The target is a bacterial glutaredoxin domain-containing protein.

Target sequence: MVKLLSLCFLCLSVFAEKVELFYLPGCYWCREVDKVIDEMHVHSKIEFHDISKDRDARIRLVTVGGKPQVPCLFVDNKPMYESREIIDWLKTRWK

Starting nanobody, numbered sequentially along its chain: EVQLVESGGGLVQPGGSLRLSCAASRFNSSESIMYWVRQAPGKGLEWVSEISAGGGVTKYPDSVKGRFTISRDNAKNTLYLQMNSLRPEDTAVYYCAAIEFIPISSRYELSEYRGQGTLVTVSS

In silico complex, binder last:
């Protein structure tokens, strides 16, 4: 019983999510999100897309995300646009 | 109101060169993504070049890579497209476009502008 429960938690947590941050250098709230990512040491868990340089990401932000705005966090292709919500998600998920 | 005015189009022989210009007014083009799209007769819009807001990254599709060079002159608020080794299939109306980043409270939004176009005809 204990072994089975431990295995389930480990498998699901590690491989279930693709996390992508769409950002713009010099954007104040993008930098506030990045500060939290730095403090939590989770850069390696996030794909970063600089929309000033990455045309395909910029197109995805609008077509899949639904709004031409940053910062935006995609969690398994579901957009999260508000910096406060993004920060709360990061702190809750990788506490 | 933001304005983008293209110039430099014309008739050129295959293998020739042209330089297109795009004069921007009423915004700072150096802080914008700027790009060129073209529309050949009877076809849709095709993206042909982009330069990043900081100017450090340029991108091209395979159809023009190695032949076209995008650049900007921030002092003149002007975007350029140097087109070399022109081919008949490069015949199109070329449009200059820009994406401006608008700060709104806790986020940035993107606003897009496009000029009226300049015709390039490559004909033997």
């Amino acid at each position: 019983m204990v072994k089975l429960l431990s295995l389930c938690f480990l498998c699901l947590s590690v491989f279930a999510e693709k996390v992508e941050l769409f950002y713009l250098p010099g954007c104040y709230w993008c930098r506030e999100v990045d500060k939290v990512i730095d403090e939590m040491h989770v850069h390696s868990k996030i794909e970063f897309h600089d929309i000033s340089k990455d045309r395909d990401a910029r197109i995805r932000l609008v077509t899949v995300g639904g709004k031409p705005q940053v910062p935006c966090l995609f969690v398994d292709n579901k957009p999260m646009y508000e910096s406060r919500e993004i920060i709360d998600w990061l702190k809750t998920r990788w506490k | 109101e933001v304005q983008l005015v293209e110039s430099g189009g014309g008739l050129v022989q295959p293998g020739g060169s042209l330089r297109l210009s795009c004069a921007a007014s009423r915004f700072n083009s150096s802080e914008s993504i700027m790009y060129w799209v073209r529309q050949a007769p009877g076809k849709g819009l095709e993206w042909v070049s982009e330069i990043s807001a900081g100017g450090g990254v340029t991108k091209y599709p395979d159809s023009v890579k190695g032949r076209f060079t995008i650049s900007r002159d921030n002092a003149k608020n002007t975007l350029y497209l140097q087109m070399n080794s022109l081919r008949p299939e490069d015949t199109a109306v070329y449009y200059c476009a820009a994406i401006e980043f608008i700060p709104i409270s806790s986020r940035y939004e993107l606003s897009e502008y496009r000029g009226q176009g300049t015709l390039v005809t490559v004909s033997s």

All structures and outcomes here are computed predictions, plausible but not confirmed by measurement.

## Mutant 1: Y108Q

Q: In the binder's CDR3, Y108 rests against target L24 and C27 and forms a backbone hydrogen bond with target V70. What does Y108Q do?

A: It is predicted to weaken binding, so the starting design remains the running best. No reliable bound arrangement emerges. Glutamine has the same backbone groups, so the likely loss is the aromatic ring covering a nonpolar patch.

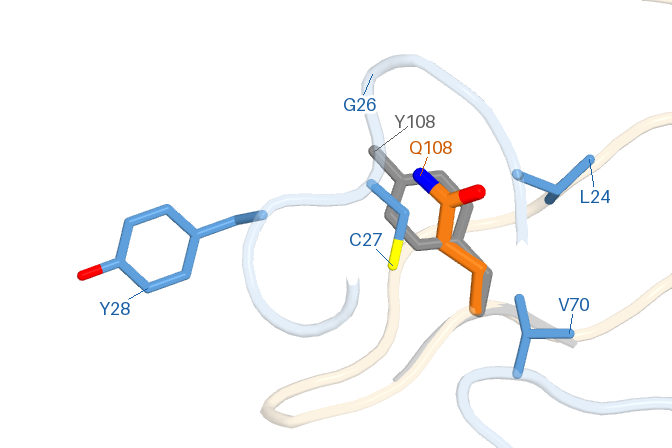
Y108Q near target L24, C27 and V70, with the old side chain gray, the new one orange and target residues blue. The close-ups each come from a single predicted structure, whose polar contacts are dashed; some don't hold up in repeat predictions, and the text doesn't count them.

## Mutant 2: S52L

Q: The binder's S52, in CDR2, touches target K53. How does S52L fare?

A: Binding is predicted to strengthen greatly, and this becomes the running best. L52 still meets K53, and leucine probably covers the lysine's hydrocarbon stem better than serine can. Binder V57 loses contact with K53, while binder K59 and S106 gain hydrogen bonds to the backbones of target K53 and W29, respectively.

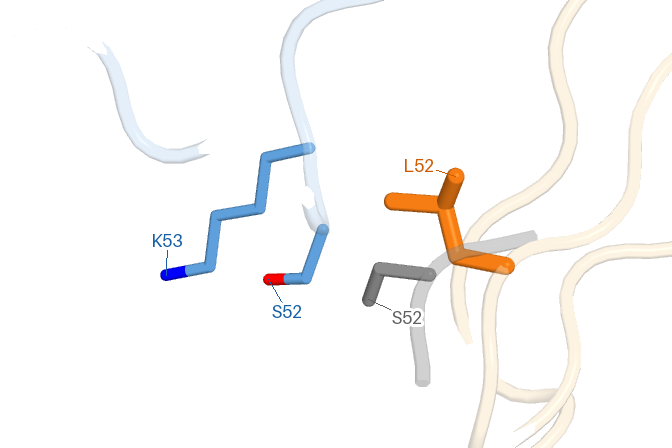
Binder substitution S52L beside target S52 and K53.

## Mutant 3: E109R

Q: E109, in CDR3, lies against target Q69. What follows from reversing its charge with E109R?

A: The substitution is predicted to strengthen binding and is carried forward. R109 hydrogen-bonds to Q69 and leans on target P68. Neither partner is charged, so arginine's reach and hydrogen-bond donors may matter more than its charge.

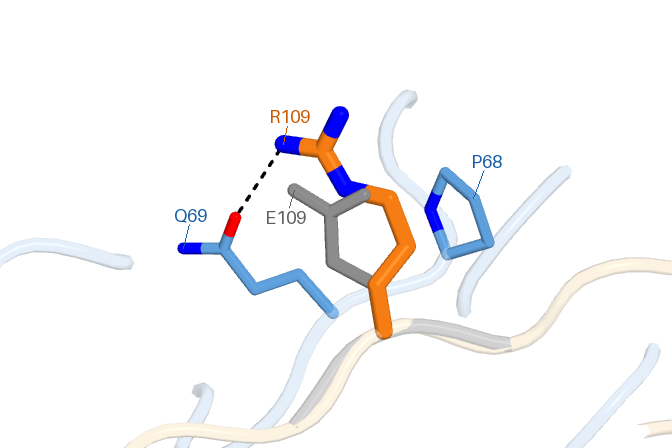
E109R with target P68 and Q69.

## Mutant 4: E50D

Q: E50, in CDR2, forms a salt bridge with target R58. What happens with the shorter acid of E50D?

A: This is predicted to weaken binding sharply, and E50 stays. The mutant cannot be placed on the target with confidence. Aspartate keeps the charge but is one carbon shorter, which probably leaves it poorly positioned to reach R58.

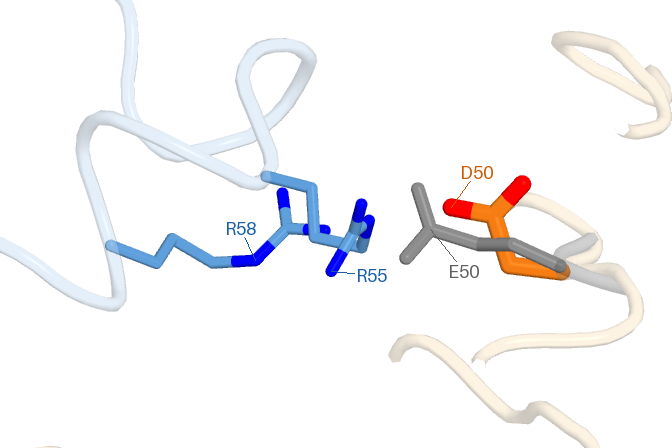
E50D laid onto the earlier design's pose, with target R55 and R58.

## Mutant 5: L110D

Q: L110, in CDR3, nestles among target I51, R58 and P68, and its backbone hydrogen-bonds to that of P68. What is the effect of L110D?

A: Binding is predicted to weaken greatly, and the substitution is dropped. No dependable complex is modelled. Although R58 offers a positive charge nearby, a short acid probably cannot replace leucine's nonpolar packing, and it is costly to remove from water.

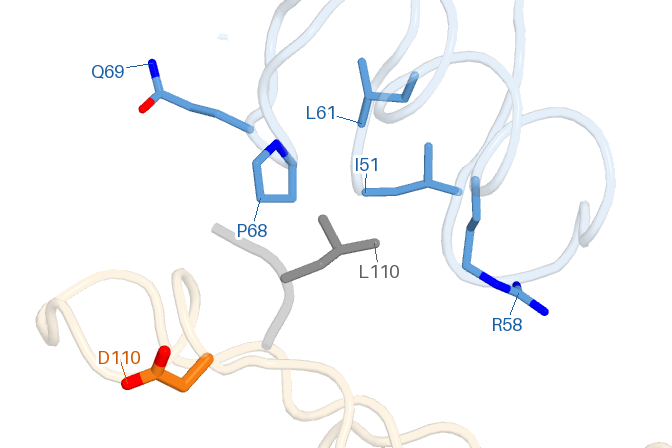
L110D laid onto the earlier design's pose, among target I51, R58, L61 and P68.

## Mutant 6: L52E/L110Y

Q: Binder L52 touches target K53, while binder L110 contacts target I51, R58 and P68. How does L52E/L110Y compare?

A: The pair is predicted to weaken binding, so both leucines stay. E52 touches K53 without forming a salt bridge. Y110 keeps leucine's contacts, adds target L61 and V62, and hydrogen-bonds to the backbone of R58. These extra contacts do not explain the decline, and neither substitution can be blamed separately.

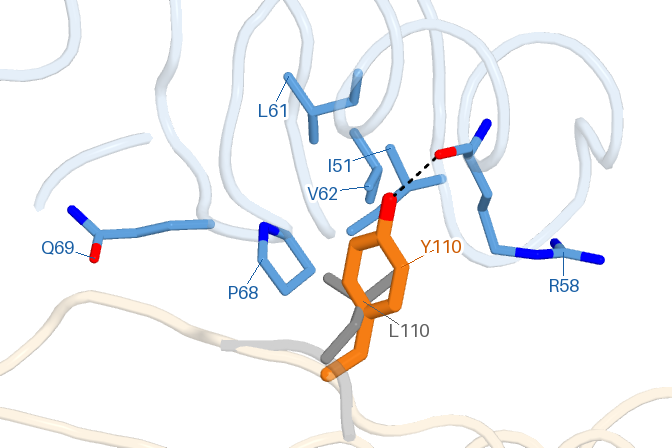
L110Y among target I51, R58, L61, V62 and P68.

## Mutant 7: L110P

Q: Binder L110 engages target P68 through both side chain and backbone. What does L110P bring?

A: Proline is predicted to weaken binding severely and is not kept. The model finds no convincing way to seat this mutant. Proline lacks a backbone NH to donate and has less reach than leucine, so it may disrupt both kinds of contact.

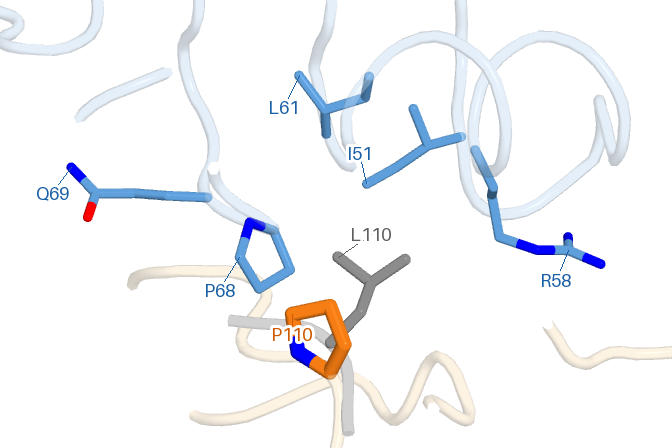
L110P near target I51, R58 and P68.

## Mutant 8: I99Q/S106N

Q: In CDR3, I99 only grazes target R58, while S106 touches target Y28 and shares a backbone hydrogen bond with target W29. What comes of I99Q/S106N?

A: Together they are predicted to weaken binding greatly, leaving the running best unchanged. The bound structure is too uncertain to show new contacts. Lost nonpolar bulk at 99 or an altered loop shape at 106 could be responsible.

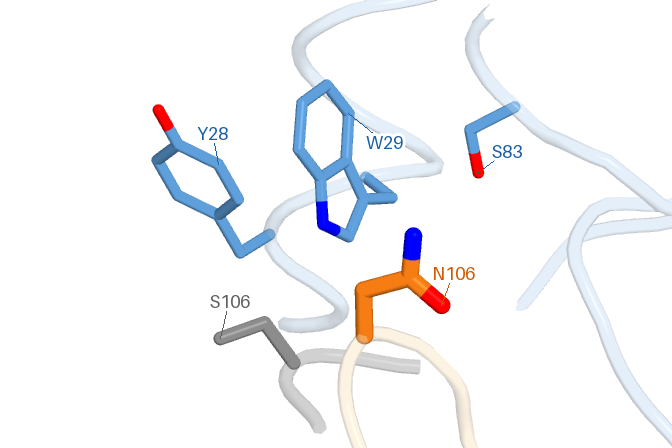
S106N laid onto the earlier design's pose, with target Y28, W29 and S83.

## Mutant 9: F101M/S106I

Q: F101, in CDR3, sits against target L24, I51 and S52, and binder S106 meets target Y28 and W29. How does F101M/S106I turn out?

A: Binding is predicted to weaken markedly, and neither substitution is kept. There is no trustworthy placement to inspect. Flexible methionine may fill the ring's space poorly, or branched isoleucine may strain the loop, but the two effects cannot be separated.

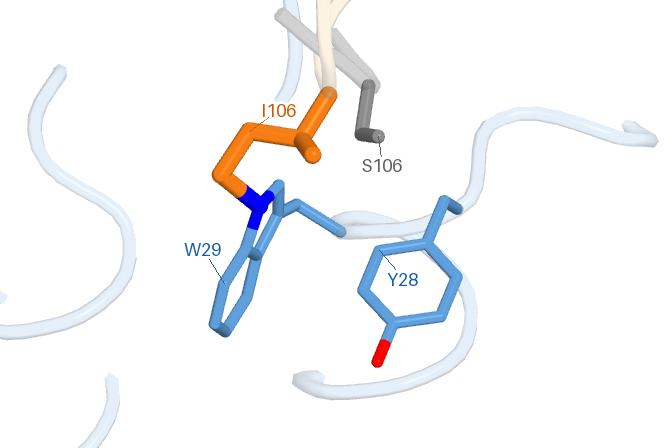
S106I beside target Y28 and W29.

## Mutant 10: I33P

Q: I33, in CDR1, contacts target S52 and R58. What does I33P do?

A: It is predicted to leave binding about the same, and the running best keeps I33. P33 still touches R58 but loses target S52. A compact nonpolar residue against R58 may be enough here.

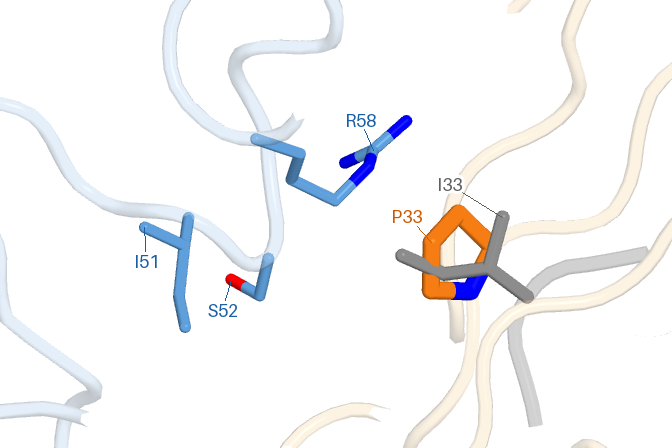
I33P with target I51, S52 and R58.

## Mutant 11: I33L

Q: Binder I33 still lies against target S52 and R58. What happens when I33L swaps it for its isomer?

A: The swap is predicted to weaken binding greatly and is discarded. No well-defined complex results. Leucine branches one carbon farther from the backbone, which suggests that shape matters at this position as well as nonpolar character.

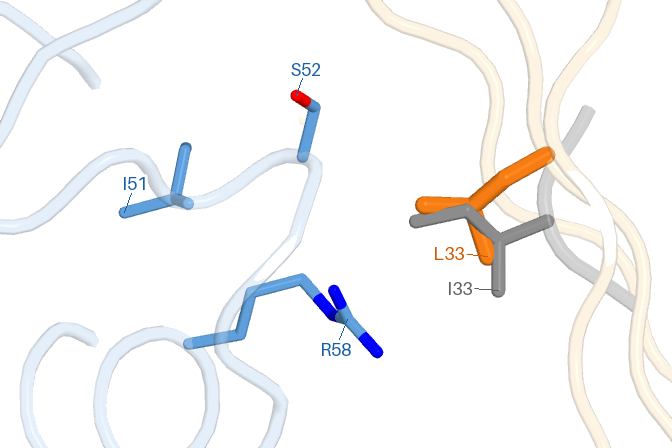
I33L with target I51, S52 and R58.

## Mutant 12: S29F/R107G

Q: S29, in CDR1, has no consistent target contact, while R107, in CDR3, rests on target W29, Q69 and P71. What is the result of S29F/R107G?

A: The pair is predicted to strengthen binding and becomes the running best. F29 also lacks a steady contact, and G107 only brushes the target. Binder I104 now touches Q69, binder S105 gains a backbone hydrogen bond to W29, and binder S106 leaves target Y28 and W29 to hydrogen-bond with Q69. Glycine may let the loop settle differently, though a contribution from F29 cannot be excluded.

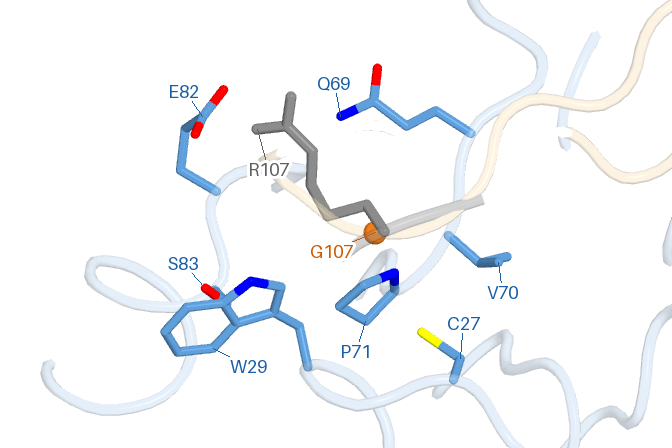
R107G among target C27, W29, Q69, V70 and P71.

## Mutant 13: I33L/L52D

Q: Binder I33 meets target S52 and R58, and binder L52 lies along target K53. How does I33L/L52D fare?

A: Binding is predicted to weaken, so the pair is set aside. L33 keeps both contacts in this background, and D52 forms a salt bridge with K53. That bridge may not repay the loss of leucine's packing, but I33L was unfavorable alone and could also account for the result.

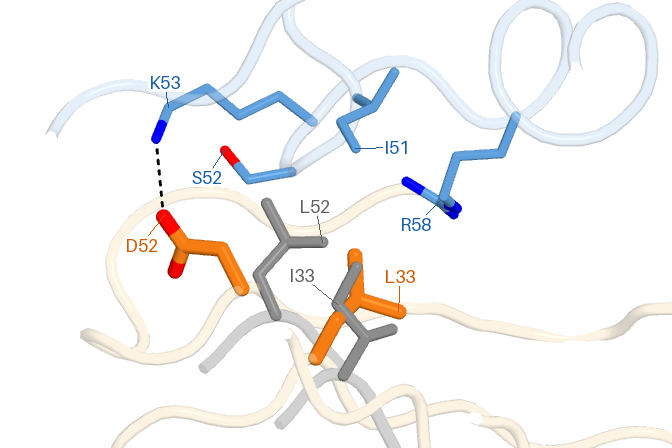
I33L/L52D near target I51, S52, K53 and R58.

## Mutant 14: Y108E/L110E

Q: Binder Y108 covers target L24 and C27, and binder L110 sits among target I51, R58 and P68. What does Y108E/L110E do?

A: It is predicted to weaken binding drastically and is not carried forward. The model settles on no credible complex. Placing two neighboring acids against largely nonpolar surfaces probably sacrifices packing and adds a cost for burying charge.

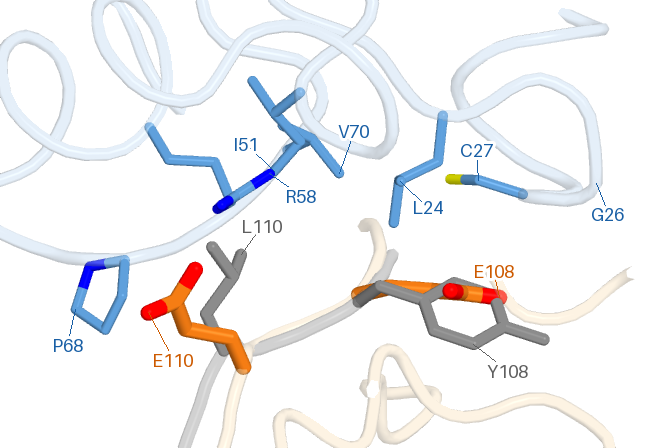
Y108E/L110E with target L24, C27, I51, R58 and P68.

## Mutant 15: Y108W

Q: Binder Y108 contacts target L24 and C27 and pairs its backbone with target V70. What about the larger ring of Y108W?

A: Tryptophan is predicted to weaken binding greatly, so tyrosine stays. W108 retains all these interactions, and binder R109 picks up a contact with target P68. The contacts do not explain the loss, although the bulkier ring may fit less comfortably.

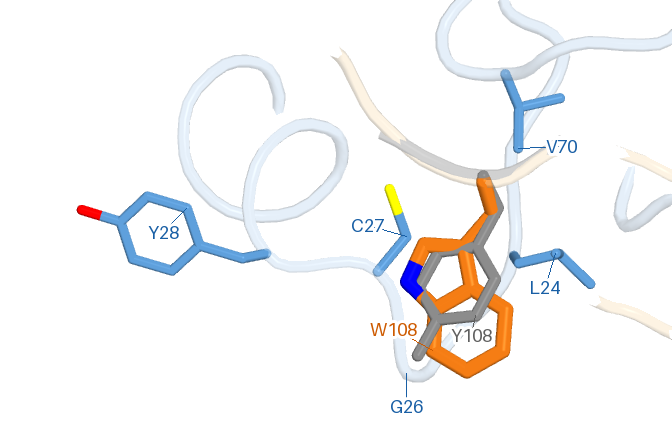
Y108W near target L24, C27 and V70.

## Mutant 16: S106M

Q: In the running best, binder S106 hydrogen-bonds to target Q69. What follows from S106M?

A: Predicted binding is essentially unchanged, and S106 is retained. M106 gives up Q69, lies against target W29 and R84, and makes a backbone hydrogen bond to target S83. Binder R109 also gains contact with target P68. The gains and the loss plausibly cancel.

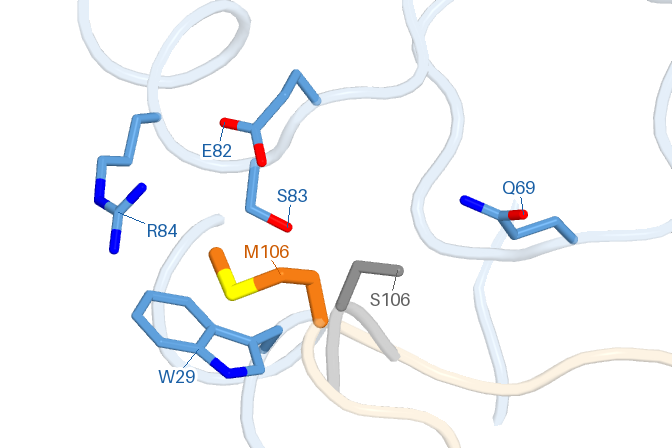
S106M among target W29, Q69, S83 and R84.

## Mutant 17: I99E

Q: Binder I99 now rests against target R58. What is the effect of I99E?

A: The substitution is predicted to weaken binding and is dropped. E99 does form a salt bridge with R58. That arginine already has binder E50 as a partner in the running best, so a second acid may offer less than isoleucine's nonpolar support.

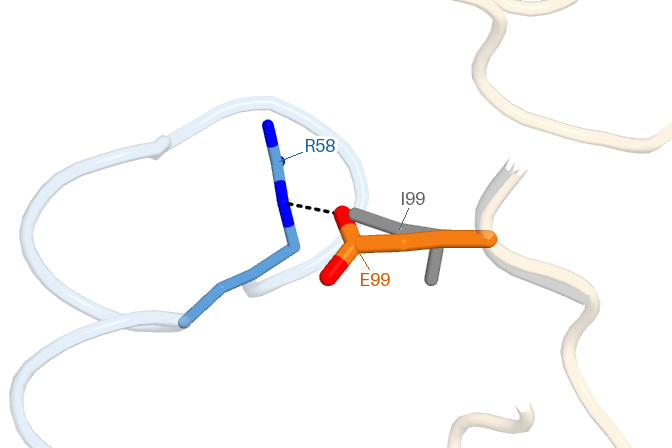
I99E beside target R58.

## Mutant 18: I33Q

Q: Binder I33 presents a nonpolar surface to target S52 and R58. How does I33Q compare?

A: Binding is predicted to weaken sharply, and I33 remains. The mutant's position on the target is uncertain. Glutamine is longer and more polar than isoleucine or proline, consistent with a preference for compact nonpolar residues here.

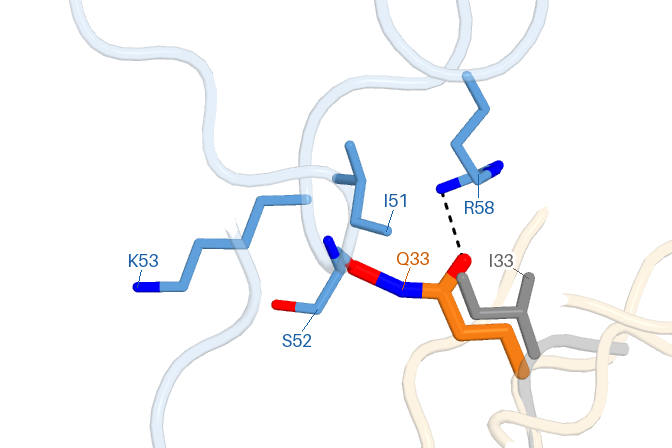
I33Q near target I51, S52, K53 and R58.

## Mutant 19: I102P

Q: I102, in CDR3, makes no lasting contact with the target. What does I102P do?

A: It is predicted to weaken binding greatly, so the running best stands. P102 has no lasting contact either, so direct interactions offer no explanation. Proline may constrain the loop that positions binder F101, Y108 and L110.

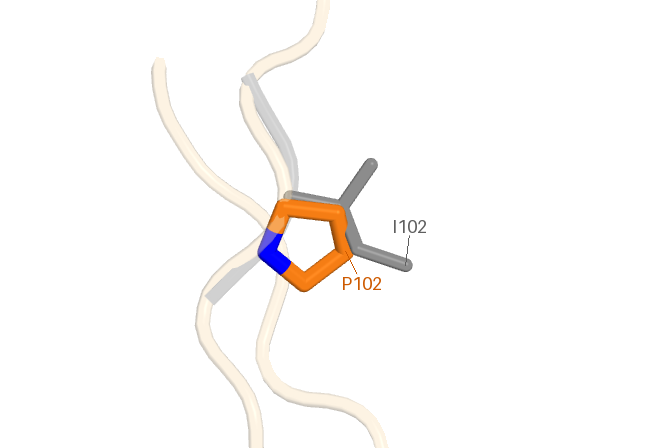
I102P, with no target residue close enough to be drawn.

The overall best design is mutant 12, which carries S29F/S52L/R107G/E109R relative to the start. Together these substitutions are predicted to strengthen binding greatly, and the interface is modelled with confidence.

Final sequence: EVQLVESGGGLVQPGGSLRLSCAASRFNFSESIMYWVRQAPGKGLEWVSEILAGGGVTKYPDSVKGRFTISRDNAKNTLYLQMNSLRPEDTAVYYCAAIEFIPISSGYRLSEYRGQGTLVTVSS

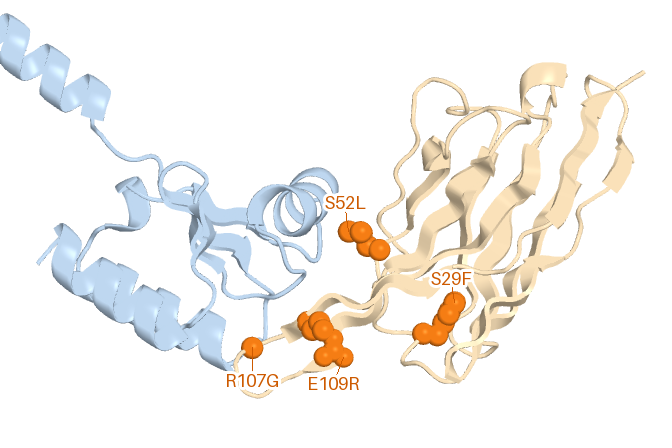
The whole final complex, with the target pale blue, the binder pale orange and the side chains that differ from the start as orange spheres.

The predictions favor a binder whose CDR3 combines nonpolar packing with backbone hydrogen bonds. Tyrosine at 108 covers target L24 and C27 and pairs with target V70. Leucine at 110 fits among target I51, R58 and P68 and pairs with P68. Binder F101 adds a ring against target L24, I51 and S52. Nearby, the predictions favor arginine at 109 and accept serine or methionine at 106. Glycine at 107 is favored together with phenylalanine at 29.

Around target R58, the favored arrangement is a glutamate at binder position 50, with isoleucines at 33 and 99, though proline is tolerated at 33. Target K53 is best served by leucine at binder position 52, with binder K59 bonding to its backbone.

The predictions argue against shortening the acid at 50, adding an acid at 99 or 110, placing leucine or glutamine at 33, replacing the tyrosine at 108, or putting proline at 102 or 110. On this target, an extra salt bridge or a wider set of contacts is not enough to strengthen predicted binding.